Redesigning a minibinder against the sulfurtransferase subunit TusB

The target was sulfurtransferase complex subunit TusB from Zooshikella.

Target sequence: MAILHTVNKSAASHPALEQCLATMQADSALLLIENGVLNAINEGLKADQLALLAAQKRLYVLEVDAIARGITQRLLPNTQLVDDSEFVRLCTVFDTVQSWY

Starting binder: SRRRRRRRRRRRRLMRYFNQLKRLLREFAKDGEDSEESLMEFQRKLKELLKEFMKEFGDDSSADVRFFIRFATKVILFAQKIEFKIYFQ

The two are predicted to dock like this:
Amino acid sequence: MAILHTVNKSAASHPALEQCLATMQADSALLLIENGVLNAINEGLKADQLALLAAQKRLYVLEVDAIARGITQRLLPNTQLVDDSEFVRLCTVFDTVQSWY
Amino acid sequence: SRRRRRRRRRRRRLMRYFNQLKRLLREFAKDGEDSEESLMEFQRKLKELLKEFMKEFGDDSSADVRFFIRFATKVILFAQKIEFKIYFQ
């Protein structure tokens, strides 16, 4: 069962990302939104684990949130920036969308 | 002209998607947003609607299509907040 996981908080302030990563299966992907996009910068607390996801094309970052926080040039390599259209498409492709607030 | 008629028919199809999405939201709000059964039905119908929309308009960058996508994004995020309240609080 393919799950699109969403995380909206930084690992520095909340366990949501850590909990999400502990649950993820190989056919699942991670979309970072709102303050969750801050996790995808180089040298973040979970950067090693996120870099593995990004290398597998399983790490997405919502573009509007990355732009608003000024981090688009600091994202981990192979991170996939998605606009609203790609976000909607992702939500139709995965079997389930699971939020971590 | 043929181009004008095609543009008019396309605009009507887009408006049908707008109306369907608004109807789903009204029905979900009426049936109770704290109901697991109501949420699952809403999410299933929403996913089906958006699958069809993306087949028809997924490559379209026109302003009215972009507005619909923005609205749909907000609806998806809204449903996820309700889902979290039901299952994880």

Every structure and every verdict on binding here came from a computed prediction of the interface, not from measurement.

The first trial, with the starting design as the baseline, swapped methionine 54 to tyrosine. Met54, in the binder's second helix, lay against the target's Val88 and Arg89. The tyrosine variant probably bound the target worse. It could not be placed reliably on the target, so its contacts were unknown. A rigid ring may not have fitted where a flexible chain had.

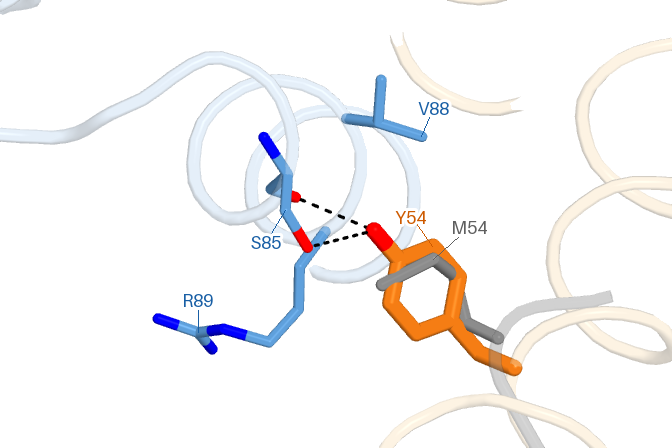
Methionine 54 to tyrosine near the target's Ser85, Val88 and Arg89, with the old side chain gray, the new one orange and target residues blue. The close-ups each come from a single predicted structure, whose polar contacts are dashed; only those that persist from model to model count as bonds in the text.

The second trial swapped glutamate 83 to aspartate in the binder's third helix, where Glu83 only grazed the target's Val97. The interface afterwards was plausibly as stable as before. Asp83 also grazed Val97, and the backbone of binder Lys81 gained a hydrogen bond to target Tyr101. Shortening a peripheral side chain while keeping its charge apparently mattered little, and the baseline stayed.

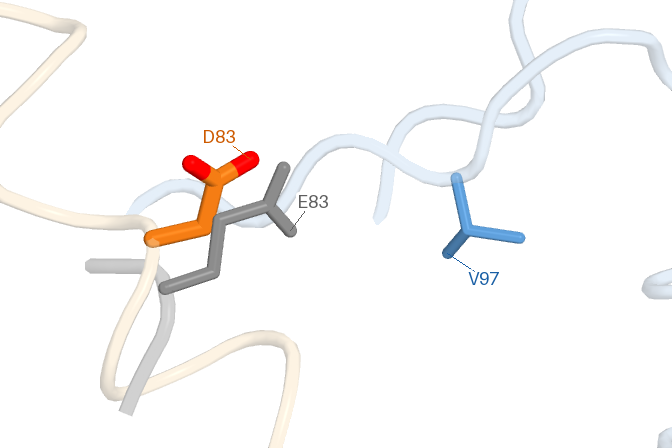
Glutamate 83 to aspartate beside the target's Val97.

The third trial swapped isoleucine 76 to valine and phenylalanine 84 to leucine, both in the third helix. Ile76 sat against the target's Phe87, Val88 and Cys91, and Phe84 against its Tyr101. Here the pair sharply lowered predicted binding. No trustworthy arrangement of the complex emerged. Both swaps trimmed hydrophobic side chains and may have left gaps, but their effects could not be separated.

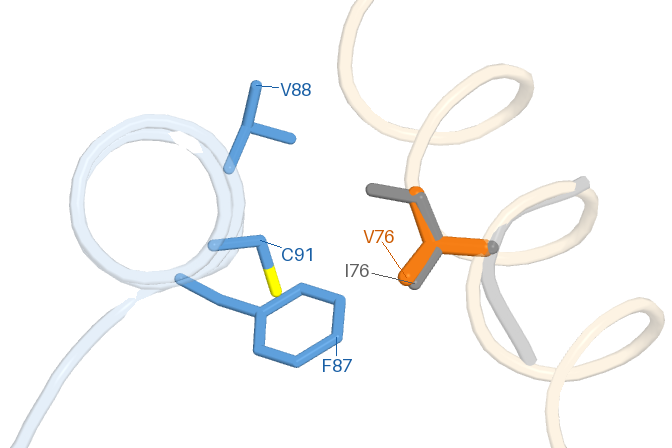
Isoleucine 76 to valine among the target's Phe87, Val88 and Cys91.

The fourth trial swapped lysine 47 to arginine and glutamine 80 to glutamate. Lys47, in the second helix, rested on the target's Thr92 and hydrogen-bonded to the backbone of its Phe94 and Asp95. Gln80, in the third, touched the target's Val97 and Ser99. With both swaps introduced, the predicted complex was essentially no different in strength. Arg47 kept only the bond to Asp95, while Glu80 touched the same residues as glutamine. Arginine, also a long hydrogen-bond donor, was probably an adequate substitute. The baseline did not change.

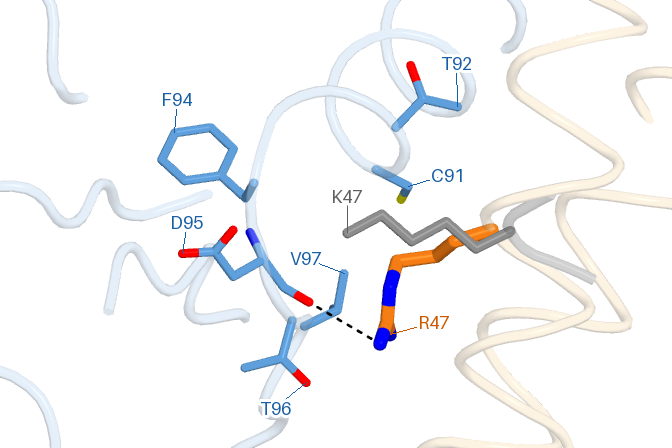
Lysine 47 to arginine near the target's Thr92, Phe94 and Asp95.

The fifth trial swapped lysine 47 to isoleucine and isoleucine 76 to alanine. Lys47 reached the target's Thr92 and the loop backbone beyond it, while Ile76 covered the target's Phe87, Val88 and Cys91. With these swaps, the binder's engagement with the target was likely to be greatly impaired. Its position on the target became uncertain. An isoleucine side chain cannot donate hydrogen bonds, and alanine covers little surface, so either loss could have been responsible.

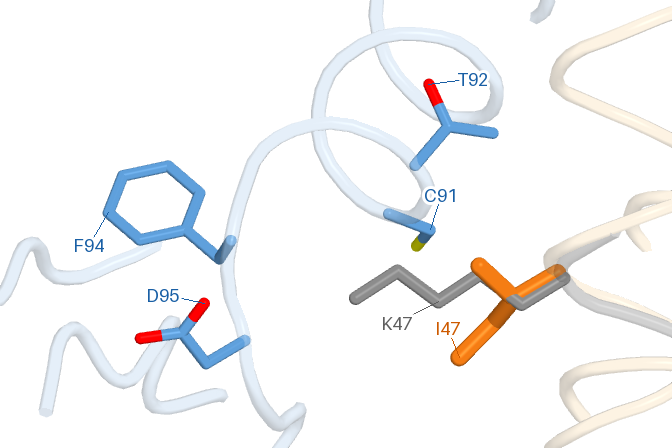
Lysine 47 to isoleucine, laid onto the earlier design's pose near the target's Thr92, Phe94 and Asp95.

The sixth trial swapped glutamine 80 to methionine, replacing the amide beside the target's Val97 and Ser99. The methionine variant probably bound the target better. Met80 met the target's Thr6, Phe87, Ser99 and Tyr101. Methionine is about as long as glutamine but nonpolar, which likely suited this partly aromatic surface. This design became the baseline.

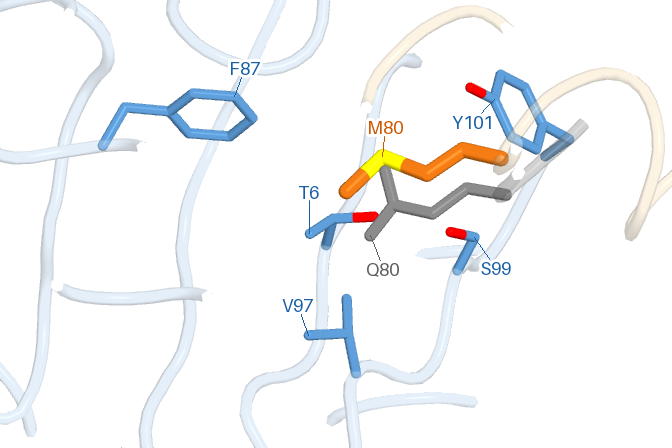
Glutamine 80 to methionine among the target's Thr6, Phe87, Val97, Ser99 and Tyr101.

The seventh trial swapped tyrosine 87 to arginine near the end of the binder's third helix, where the tyrosine had no lasting contact with the target. The resulting interface was plausibly more stable. Arg87 made no lasting contact in this model either, so the contacts did not explain the gain. The swap was carried forward.

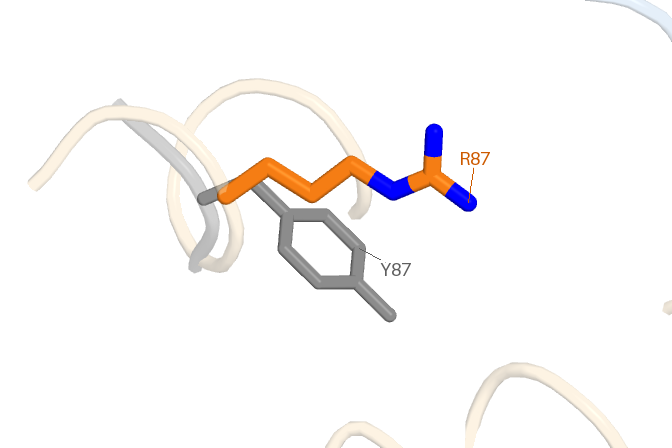
Tyrosine 87 to arginine, with no target residue close enough to be drawn.

The eighth trial swapped arginine 70 to tyrosine and methionine 80 to isoleucine. In the baseline, Arg70 of the third helix only brushed the target's Asp84. Met80 lay against the target's Thr6, Phe87, Ser99 and Tyr101, with a backbone hydrogen bond to Ser99. Here predicted binding fell steeply. Tyr70 still brushed Asp84, but Ile80 made only faint contact with Thr6 and Ser99. Binder Glu83 gained a hydrogen bond to Ser99, and binder Phe88 reached Tyr101. Isoleucine's branched shape may have fitted poorly, though losing the positive charge near Asp84 could also have hurt.

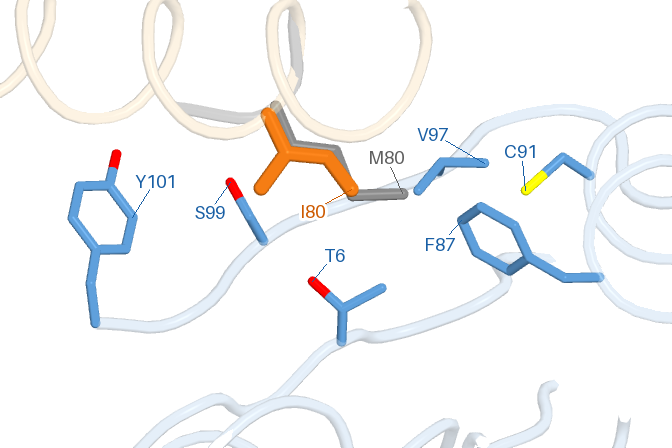
Methionine 80 to isoleucine near the target's Thr6, Phe87, Ser99 and Tyr101.

The ninth trial swapped leucine 49 to isoleucine and threonine 73 to valine. Leu49, in the second helix, had no regular target partner, while Thr73, in the third, lay against the target's Asp84 and Phe87. When the pair was introduced, the modelled complex was tighter. Ile49 stayed out of the interface, and Val73 kept threonine's neighbors. Binder Ile69 gained contact with target Val88, and binder Glu83 hydrogen-bonded to target Ser99, including its backbone. Trading a hydroxyl for a methyl plausibly suited the Phe87 ring, but neither swap was tested alone. Both entered the baseline.

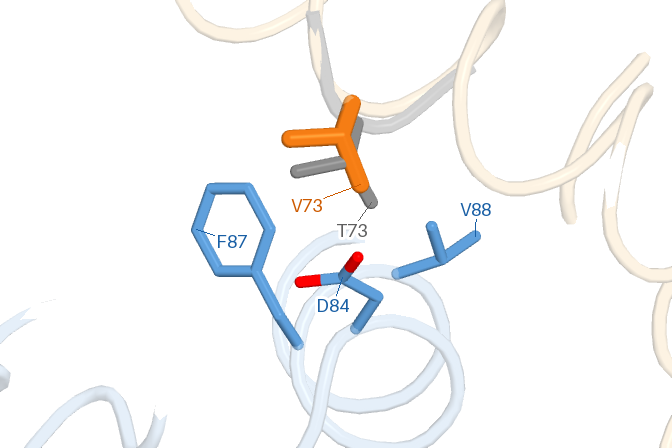
Threonine 73 to valine beside the target's Asp84, Phe87 and Val88.

The tenth trial swapped leucine 50 to tyrosine in the second helix, where Leu50 leaned on the target's Val88. With tyrosine there, engagement with the target was likely to be severely impaired. Tyr50 still touched Val88, but binder Ile69 no longer did, and binder Arg87 lost a hydrogen bond it had by then formed to the backbone of target Ser99. The larger ring probably crowded the site and shifted the binder.

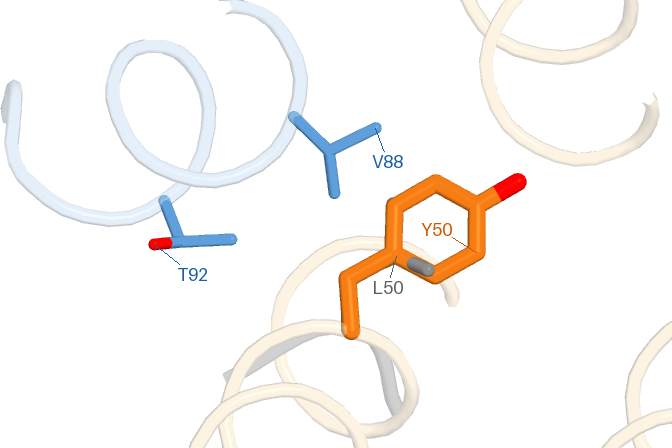
Leucine 50 to tyrosine beside the target's Val88 and Thr92.

The eleventh trial swapped aspartate 59 to leucine and lysine 81 to glycine. Asp59, in a binder loop, formed a salt bridge with the target's Arg89, and Lys81, in the third helix, lay along the target's Tyr101. This variant probably bound the target far worse. Leu59 made no stable contact, and Gly81 scarcely reached Tyr101. A salt bridge from binder Arg70 to target Asp84 also disappeared, as did hydrogen bonds from binder Met80 and Glu83 to target Ser99. The missing charge, the missing side chain and glycine's tendency to loosen helices were all possible causes.

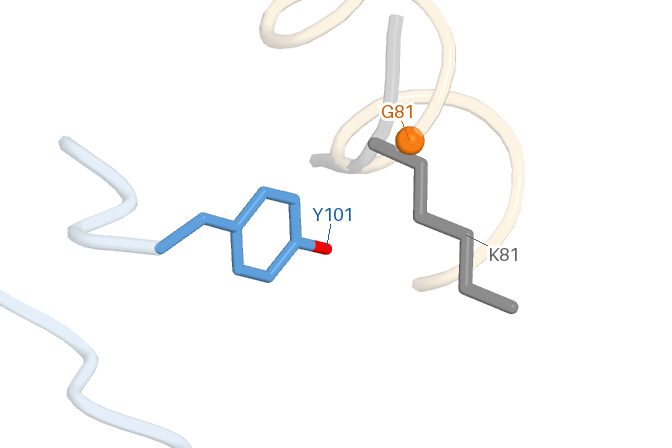
Lysine 81 to glycine next to the target's Tyr101.

The twelfth trial swapped phenylalanine 88 to asparagine near the binder's C terminus, where the ring had no consistent target contact. The interface after this swap was plausibly more stable. Asn88 had no such contact either, and binder Met80 lost touch with target Phe87, so the contacts offered no explanation. A polar residue may simply have suited this spot outside the interface. The variant became the baseline.

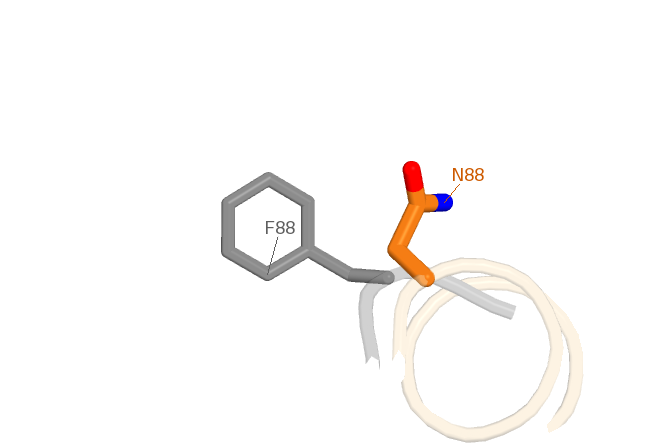
Phenylalanine 88 to asparagine, with no target residue near enough to be drawn.

The thirteenth trial swapped phenylalanine 84 to proline. The binder's Phe84 now rested against both Trp100 and Tyr101 of the target. Here the swap lowered predicted binding. Pro84 kept only Tyr101. Binder Met80 traded target Val97 for target Phe87, and binder Arg87 lost contact with target Gln98. Proline offers no aromatic face and disrupts a helix's backbone hydrogen bonding, and both probably counted against it.

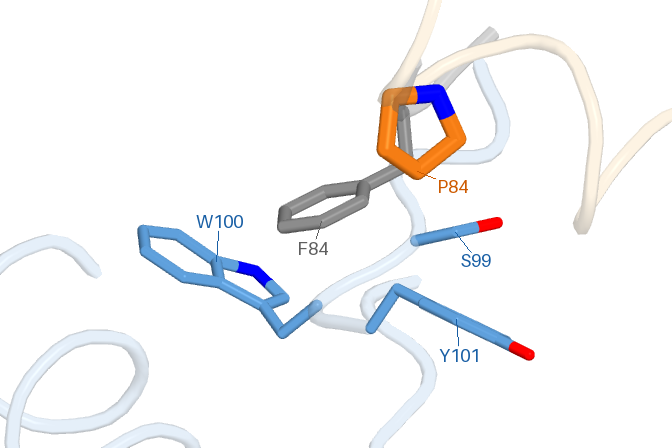
Phenylalanine 84 to proline near the target's Ser99, Trp100 and Tyr101.

The fourteenth trial swapped alanine 72 to leucine and phenylalanine 84 to tyrosine. Ala72, in the third helix, just reached the target's Val88, while Phe84 met its Trp100 and Tyr101. When both were introduced, the computed complex was about as tight as before. Leu72 settled against Val88, and Tyr84 kept both aromatic partners while hydrogen-bonding to the backbone of Tyr101. However, binder Ile69 lost Val88, binder Leu77 lost target Phe87, and binder Met80 lost its backbone bond to target Ser99. Gains and losses may have cancelled, and the baseline stood.

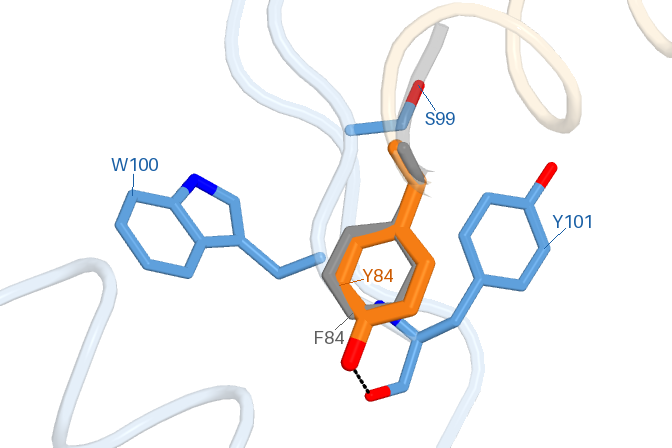
Phenylalanine 84 to tyrosine near the target's Ser99, Trp100 and Tyr101.

The fifteenth trial swapped leucine 50 to alanine and methionine 80 to alanine. Leu50 touched the target's Val88, and Met80 touched its Thr6, Val97, Ser99 and Tyr101. With both alanines, engagement with the target was likely to be roughly preserved. Each only skimmed the target. Binder Leu77 gained target Ile33, while binder Ile76 lost the target's Phe87 and Val88, and binder Arg87 lost target Gln98. The thinner contacts did not explain the steady outcome. Both positions may have tolerated empty space better than an ill-fitting shape. Neither swap was kept.

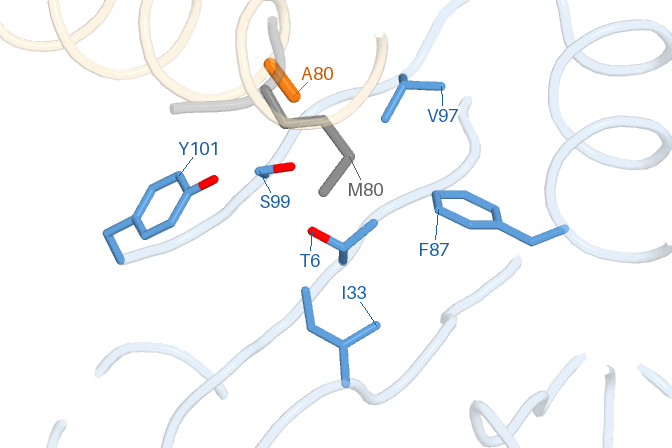
Methionine 80 to alanine near the target's Thr6, Ile33, Val97, Ser99 and Tyr101.

The sixteenth trial swapped lysine 55 to aspartate and leucine 77 to lysine. Lys55, in the second helix, had no persistent target contact, and Leu77, in the third, lay against the target's Phe87. This variant probably bound the target better. Asp55 remained out of contact, while Lys77 formed a salt bridge with Glu34 in a target loop. Binder Lys81 gained a backbone hydrogen bond to target Tyr101, and binder Met80 lost its own to target Ser99. The new charge pair was a plausible reason, although the charge reversal at position 55 could have contributed. Both swaps were kept.

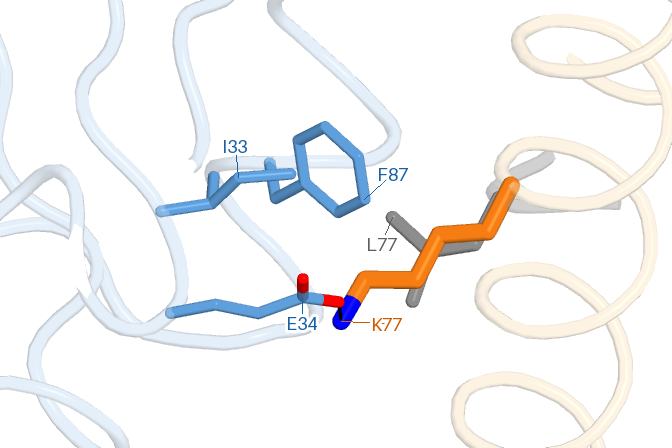
Leucine 77 to lysine near the target's Ile33, Glu34 and Phe87.

That variant was the best design overall, predicted to bind far better than the start and with a confidently modelled interface. It carried Ile49, Asp55, Val73, Lys77, Met80, Arg87 and Asn88.

Final binder: SRRRRRRRRRRRRLMRYFNQLKRLLREFAKDGEDSEESLMEFQRKLKEILKEFMDEFGDDSSADVRFFIRFAVKVIKFAMKIEFKIRNQ

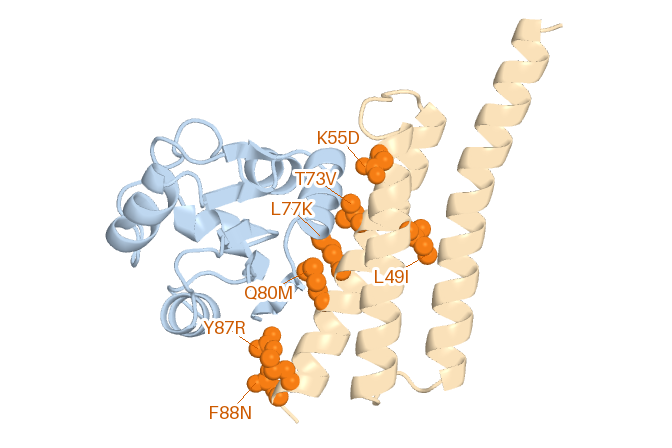
The whole final complex, with the target pale blue, the binder pale orange and the side chains that differ from the start as orange spheres.

The predictions favored a nonpolar face against the target helix running from Asp84 to Thr92, supplied by binder Leu50, Met54, Ile69, Val73 and Ile76, with Lys51 alongside at Thr92. Toward the target's C terminus, they favored methionine at binder position 80 by Thr6, Val97 and Ser99, though alanine was tolerated in one pairing, and an aromatic ring at binder position 84 against Trp100 and Tyr101.

Around these, the favored design placed long, positive side chains: Lys47 at the backbone of target Phe94 and Asp95, Lys77 at target Glu34, Lys81 along target Tyr101, and Arg87 by target Gln98 and Ser99. Asparagine was preferred to phenylalanine at binder position 88, away from the target.

The predictions disfavored tyrosine at binder positions 50 and 54 and proline at 84. Shrinking Ile76 also looked risky, as did Ile47, Leu59, Tyr70, Ile80, Gly81 and Leu84 in the binder, but each of these was tried only alongside another swap, so its own cost remained uncertain.